Designing a nanobody against a Halomonas DUF4129 protein

A tryptophan in a loop is the most distinctive residue of this site on a DUF4129 domain-containing protein from Halomonas. The site also takes in a second loop and helices bearing several acidic side chains. All structures and effects on binding described here came from computation, and none was measured.

Target sequence: MADILSWTSLAMTGAGLFVGHILGRKQEKDNRNYHALVPIKEKLYAALDNKRDYVGWQAPTEEDIHRAIARLSKKKALKLSPLFSEYIDAQTFCLRTSEYGEPDFTVEQMSRYRQAADDLLKNL

Starting nanobody: QVQLVESGGGLVQAGGSLRLSCAASGYDFSDYSMGWFRQAPGKEREGVAAMRTLFGSELYADSVKGRFTISRDKGKNTVYLQMDSLKPEDTATYYCAAKNSKYPGPEAAHWGQGTQVTVSS

Residues are numbered sequentially along each chain, without an antibody numbering scheme. The starting nanobody, which could not be placed reliably on the target, was the first baseline.

1. Serine 33 to proline in CDR1 came with serine 101 to threonine and glycine 105 to proline in CDR3. The variant ranked lower than the start. Neither had a trustworthy pose, so contacts offered no explanation.

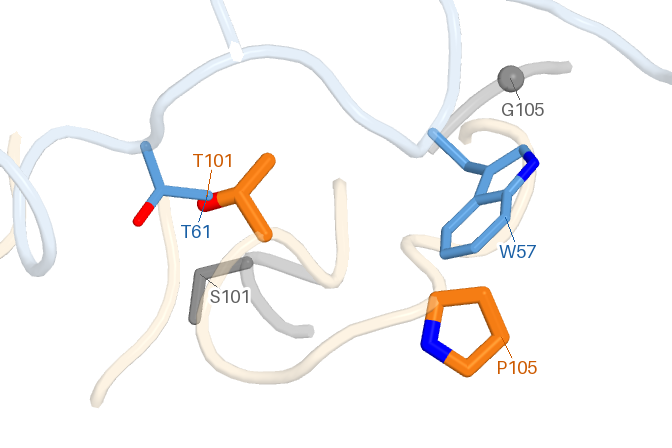
Serine 101 to threonine and glycine 105 to proline, with old side chains gray, new ones orange, and target Trp57 and Thr61 blue. These views use one predicted model apiece and draw its polar contacts as dashes; only those that persist from model to model count as bonds in the text.

2. Serine 33 to arginine was paired with glycine 105 to proline. Predicted affinity increased, and this became the baseline. A defined pose emerged, with Arg33 forming a salt bridge to target Asp89 and a hydrogen bond to Thr92, and Pro105 resting on target Val55 and Gln91. Charge pairing and a stiffer CDR3 may both have helped, although the same proline had not sufficed in round 1.

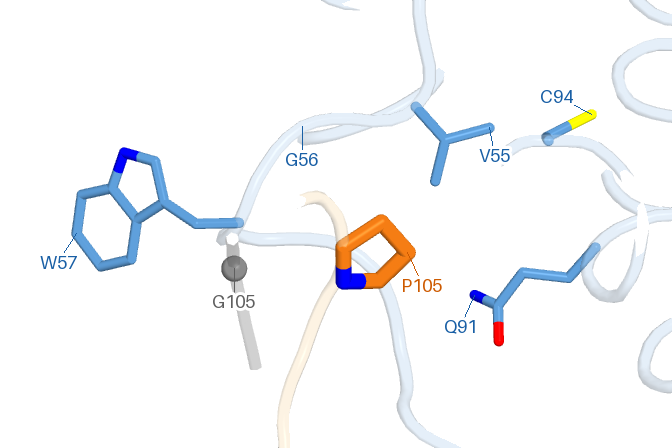
Glycine 105 to proline beside target Val55, Gly56 and Gln91.

3. Three CDR3 substitutions came together: serine 101 to aspartate, lysine 102 to valine and proline 104 to lysine. Predicted binding was much weaker. Ser101 and Lys102 had lain against target Glu62 and Glu63, and Pro104 against Trp57 and Thr61; the variant had no dependable pose. Adding an acid and removing a base beside these glutamates could be repulsive, but no substitution was isolated.

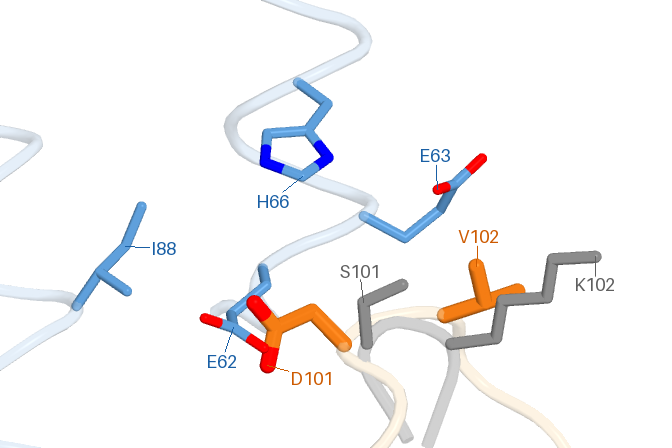
Serine 101 to aspartate and lysine 102 to valine, overlaid near target Glu62 and Glu63.

4. Alanine 50 to methionine, in CDR2, was predicted to be harmful. The alanine had only grazed target Thr92 and Phe93, and with methionine the pose became uncertain. There was perhaps too little room for a long side chain.

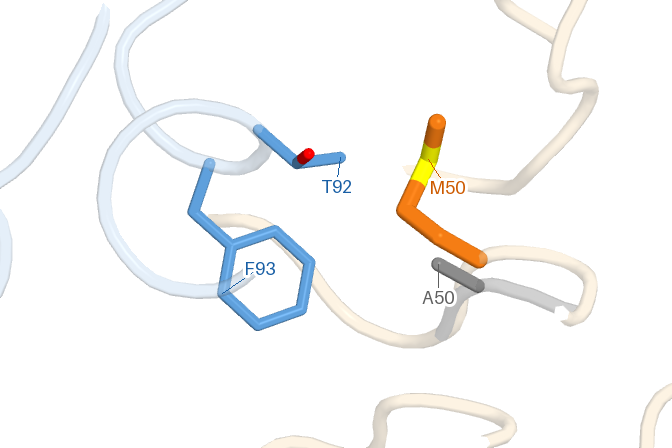
Alanine 50 to methionine near target Thr92 and Phe93.

5. With proline 104 to aspartate alone, predicted affinity decreased sharply. The packing on target Trp57 and Thr61 gave way to an unreliable pose. Lysine here had also been part of a losing variant, suggesting that the nonpolar, rigid ring suited this spot better than either charge.

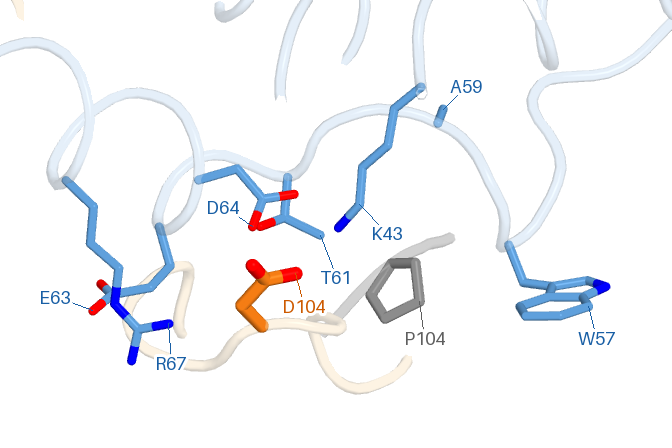
Proline 104 to aspartate, overlaid near target Trp57, Thr61 and Glu63.

6. Proline 105 to leucine scored far below the baseline. The proline had sat on target Val55 and Gln91, whereas the leucine variant could not be placed with confidence. Since leucine is also nonpolar, proline's compact shape or backbone restraint probably mattered.

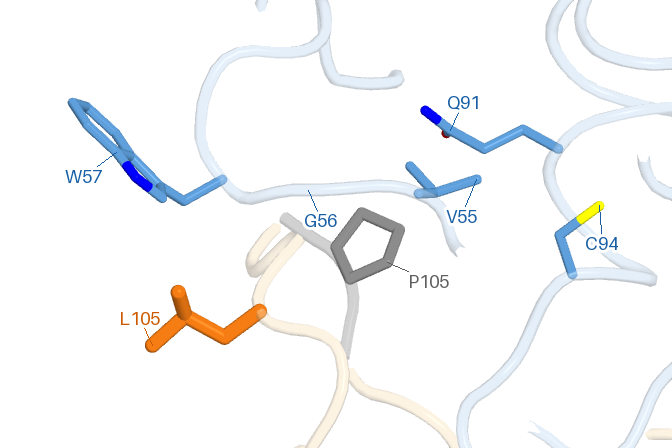
Proline 105 to leucine beside target Val55 and Gln91.

7. Lysine 99 to tryptophan, in CDR3, was predicted to be very harmful. The lysine had hydrogen-bonded to target Gln91 while lying along Thr92 and Leu95, and no convincing pose survived its replacement. A broad indole presumably could not follow the path of a slender, flexible chain.

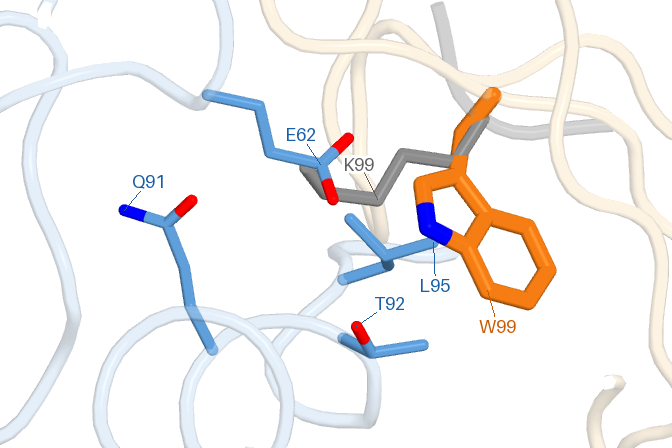
Lysine 99 to tryptophan, overlaid near target Gln91, Thr92 and Leu95.

8. Lysine 99 to tyrosine also ranked far lower. Although its hydroxyl could in principle replace the bond to target Gln91, the pose was again unresolved. Both aromatic results pointed to a need for lysine's shape, its charge, or both.

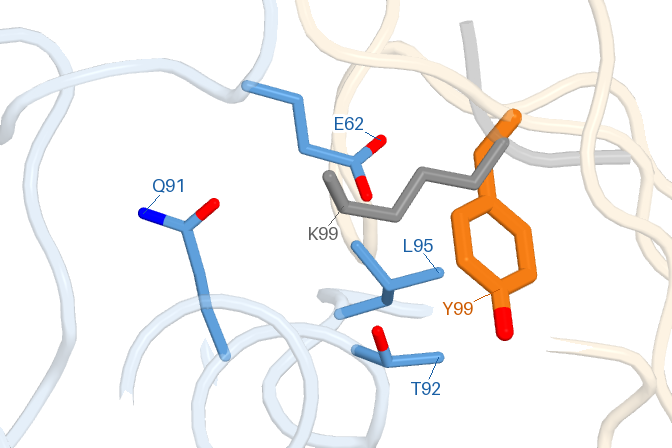
Lysine 99 to tyrosine, overlaid near target Gln91, Thr92 and Leu95.

9. Proline 106 to valine, in CDR3, gave stronger predicted binding and was kept. The proline had packed on target Arg96. Valine packed on target Gly56 and Trp57, paired backbones with Val55 and made a backbone hydrogen bond to Arg96. Proline lacks an amide hydrogen, so restoring one plausibly allowed the pairing. Binder Glu107 also reached Trp57, while binder Phe55 and Ser57 lost hydrogen bonds to target Ser85 and Asp89, respectively.

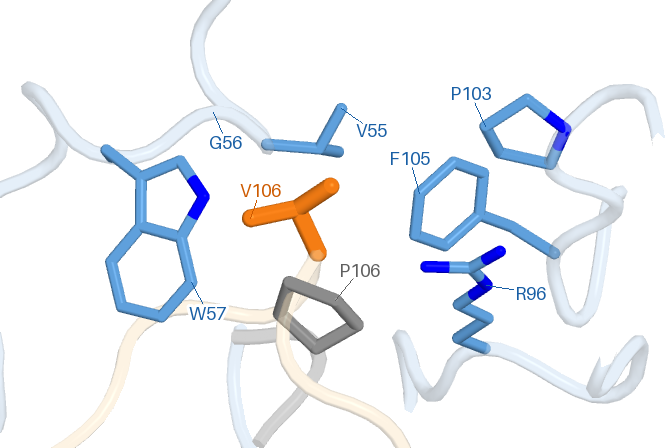
Proline 106 to valine among target Val55, Gly56, Trp57 and Arg96.

10. Glutamate 107 to glutamine, in CDR3, scored above the baseline and replaced it. Both residues packed on target Trp57, so shedding a negative charge near an acidic site may have been the benefit. Binder Glu44 and Arg45 gained contacts with target Asp104, and binder Val106 reached target Glu99 but lost its hydrogen bond to Arg96.

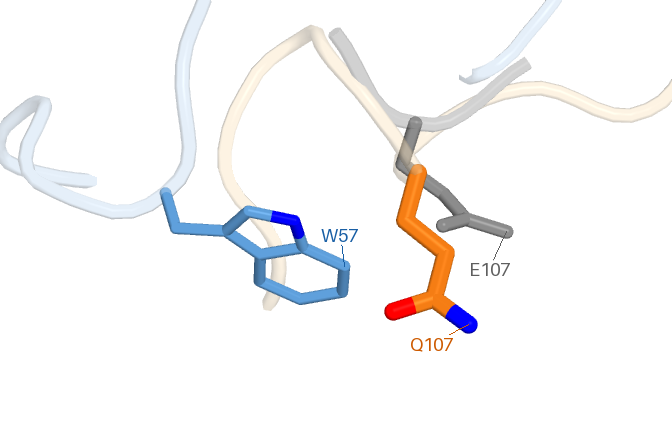
Glutamate 107 to glutamine against target Trp57.

11. Tyrosine 103 to arginine and alanine 108 to lysine, both in CDR3, together ranked lower. Either residue at 103 only brushed target Thr61. Where Ala108 had skimmed target Leu95, lysine lay on Thr97, Ser98 and Glu99, and binder Ala109 gained a backbone bond with target Arg96. These gains may not have repaid the framework's lost contacts with target Asp104 and Phe105.

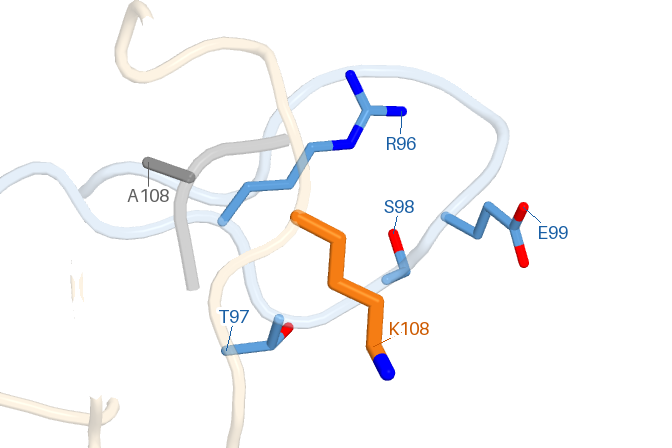
Alanine 108 to lysine beside target Thr97, Ser98 and Glu99.

12. Phenylalanine 55 to tyrosine in CDR2 accompanied serine 101 to alanine and glutamine 107 to phenylalanine. Predicted affinity decreased greatly. Binder residue 55 left target His66 for Ser81 and Ser85, hydrogen-bonding to Ser81. Ala101 kept the backbone bond to target Glu63 but lost that to Glu62, and Phe107 still lay on Trp57. Binder Arg33 switched its salt bridge from Asp89 to Glu62, suggesting a shifted pose that could not be traced to one substitution.

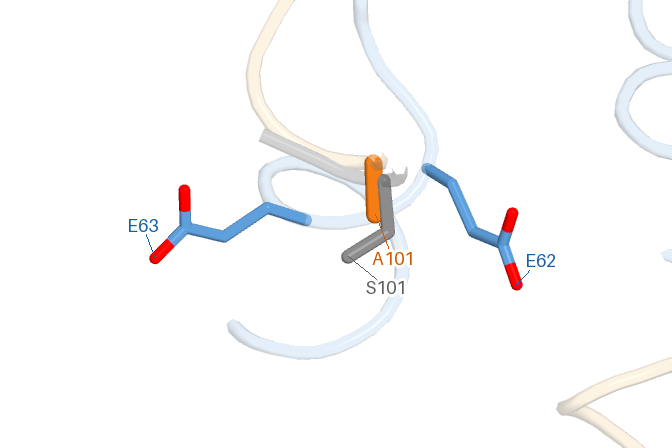
Serine 101 to alanine beside target Glu62 and Glu63.

13. Proline 105 to phenylalanine with valine 106 to isoleucine gave much weaker predicted binding. Phenylalanine packed on target Val55, Gly56 and Cys94, without proline's contact with Gln91 or its backbone bond to Arg96. Isoleucine met only target Leu95, giving up the Val55 pairing and the Trp57 packing. The larger pair apparently displaced this stretch of CDR3.

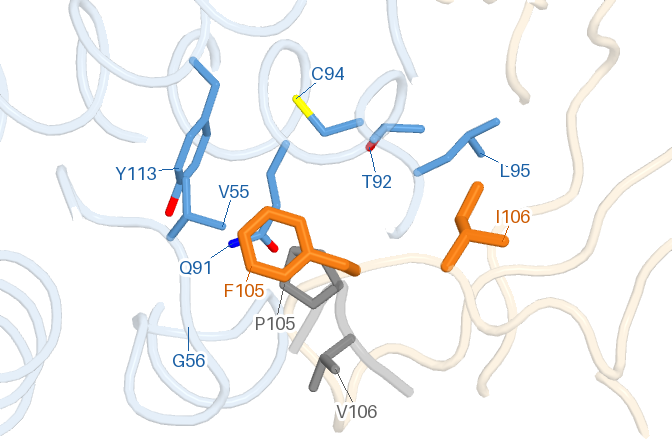
Proline 105 to phenylalanine and valine 106 to isoleucine near target Val55, Cys94 and Leu95.

14. Leucine 59 to isoleucine in CDR2 was combined with tyrosine 103 to alanine and alanine 108 to valine. The variant scored far below the baseline and had no credible pose. Leu59 had packed on target Asp89, Thr92 and Phe93, while the other two positions had made only glancing contact. That made altered branching at 59 a suspect, though an unproven one.

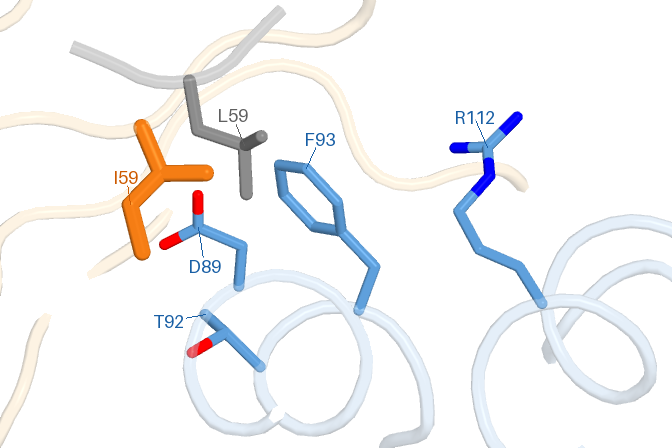
Leucine 59 to isoleucine near target Asp89, Thr92 and Phe93.

15. For valine 106 to serine, predicted affinity decreased steeply. Serine kept the backbone pairing with target Val55 and the contact with Gly56, and added a hydrogen bond to the Trp57 backbone. However, it lost valine's packing on Trp57, Arg96 and Glu99, and framework contacts with target Asp104 and Thr106 disappeared. An amide hydrogen was seemingly not enough without some nonpolar bulk.

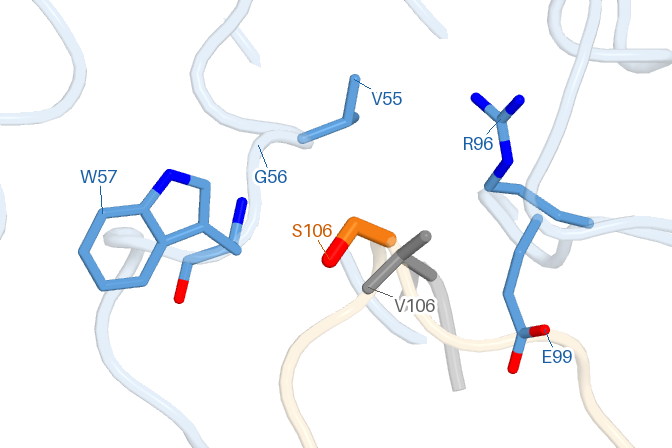
Valine 106 to serine among target Val55, Trp57, Arg96 and Glu99.

16. Tyrosine 103 to arginine and alanine 108 to lysine returned, now with alanine 109 to glycine. The combination was predicted to be helpful and was kept. Arg103 stayed marginal, and Lys108 again lay on target Thr97, Ser98 and Glu99. Gly109 traded alanine's packing on Leu95 for a backbone bond with Arg96, and binder Pro105 reached target Phe105 and Tyr113. Only the glycine distinguished this from round 11, so it made the difference in this background. That round had the same Arg96 bond and similar framework losses, so glycine's backbone freedom may have let the loop settle better.

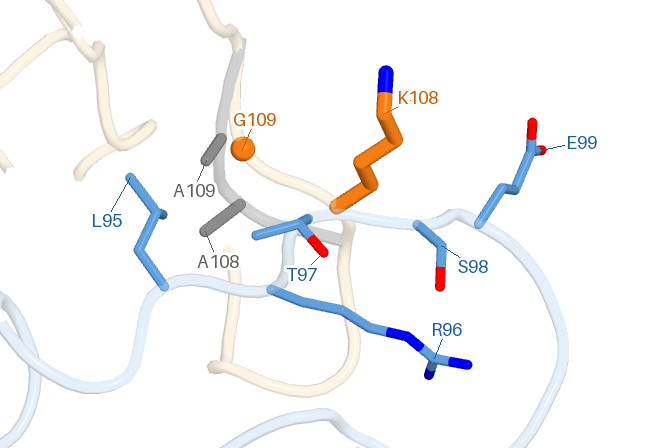
Alanine 108 to lysine and alanine 109 to glycine along target Leu95 to Glu99.

The round 16 design was the best overall, ranking far above the start with a confidently predicted interface. It carried the substitutions from rounds 2, 9, 10 and 16.

Final nanobody: QVQLVESGGGLVQAGGSLRLSCAASGYDFSDYRMGWFRQAPGKEREGVAAMRTLFGSELYADSVKGRFTISRDKGKNTVYLQMDSLKPEDTATYYCAAKNSKRPPVQKGHWGQGTQVTVSS

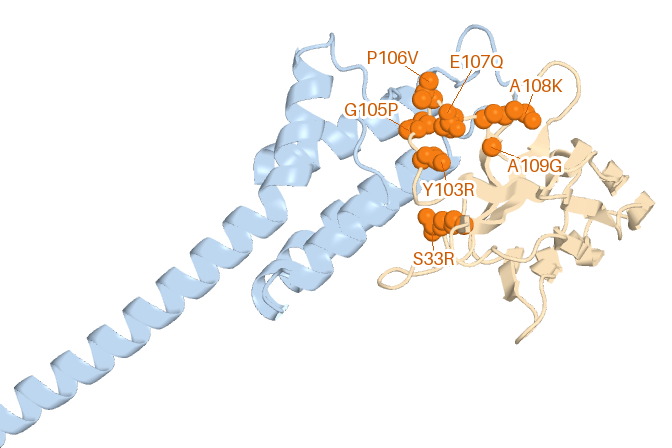
The final complex, with the target pale blue, the binder pale orange and the changed side chains as orange spheres.

For this target, the predictions favor a CDR3 fitted closely to both loops. At target Val55, Gly56 and Trp57, they favor prolines at binder 104 and 105, valine at 106 for its amide hydrogen and moderate bulk, and neutral glutamine over glutamate at 107. Along target Arg96 to Glu99, they favor glycine at binder 109 alongside Lys108 and Arg103, a pair that did not help by itself.

On the helices, the modelled interface rests on binder Arg33 pairing with target Asp89, a slender Lys99 reaching Gln91, and Ser101 and Lys102 beside Glu62 and Glu63. Nonpolar support comes from binder Phe55 on His66 and Ile69, Leu59 on Thr92 and Phe93, and framework Phe37 and Trp111 on Leu95, though none of these was tested singly. The predictions argue against aromatics at binder 99, aspartate at 104, larger side chains at 50 and 105, and serine at 106.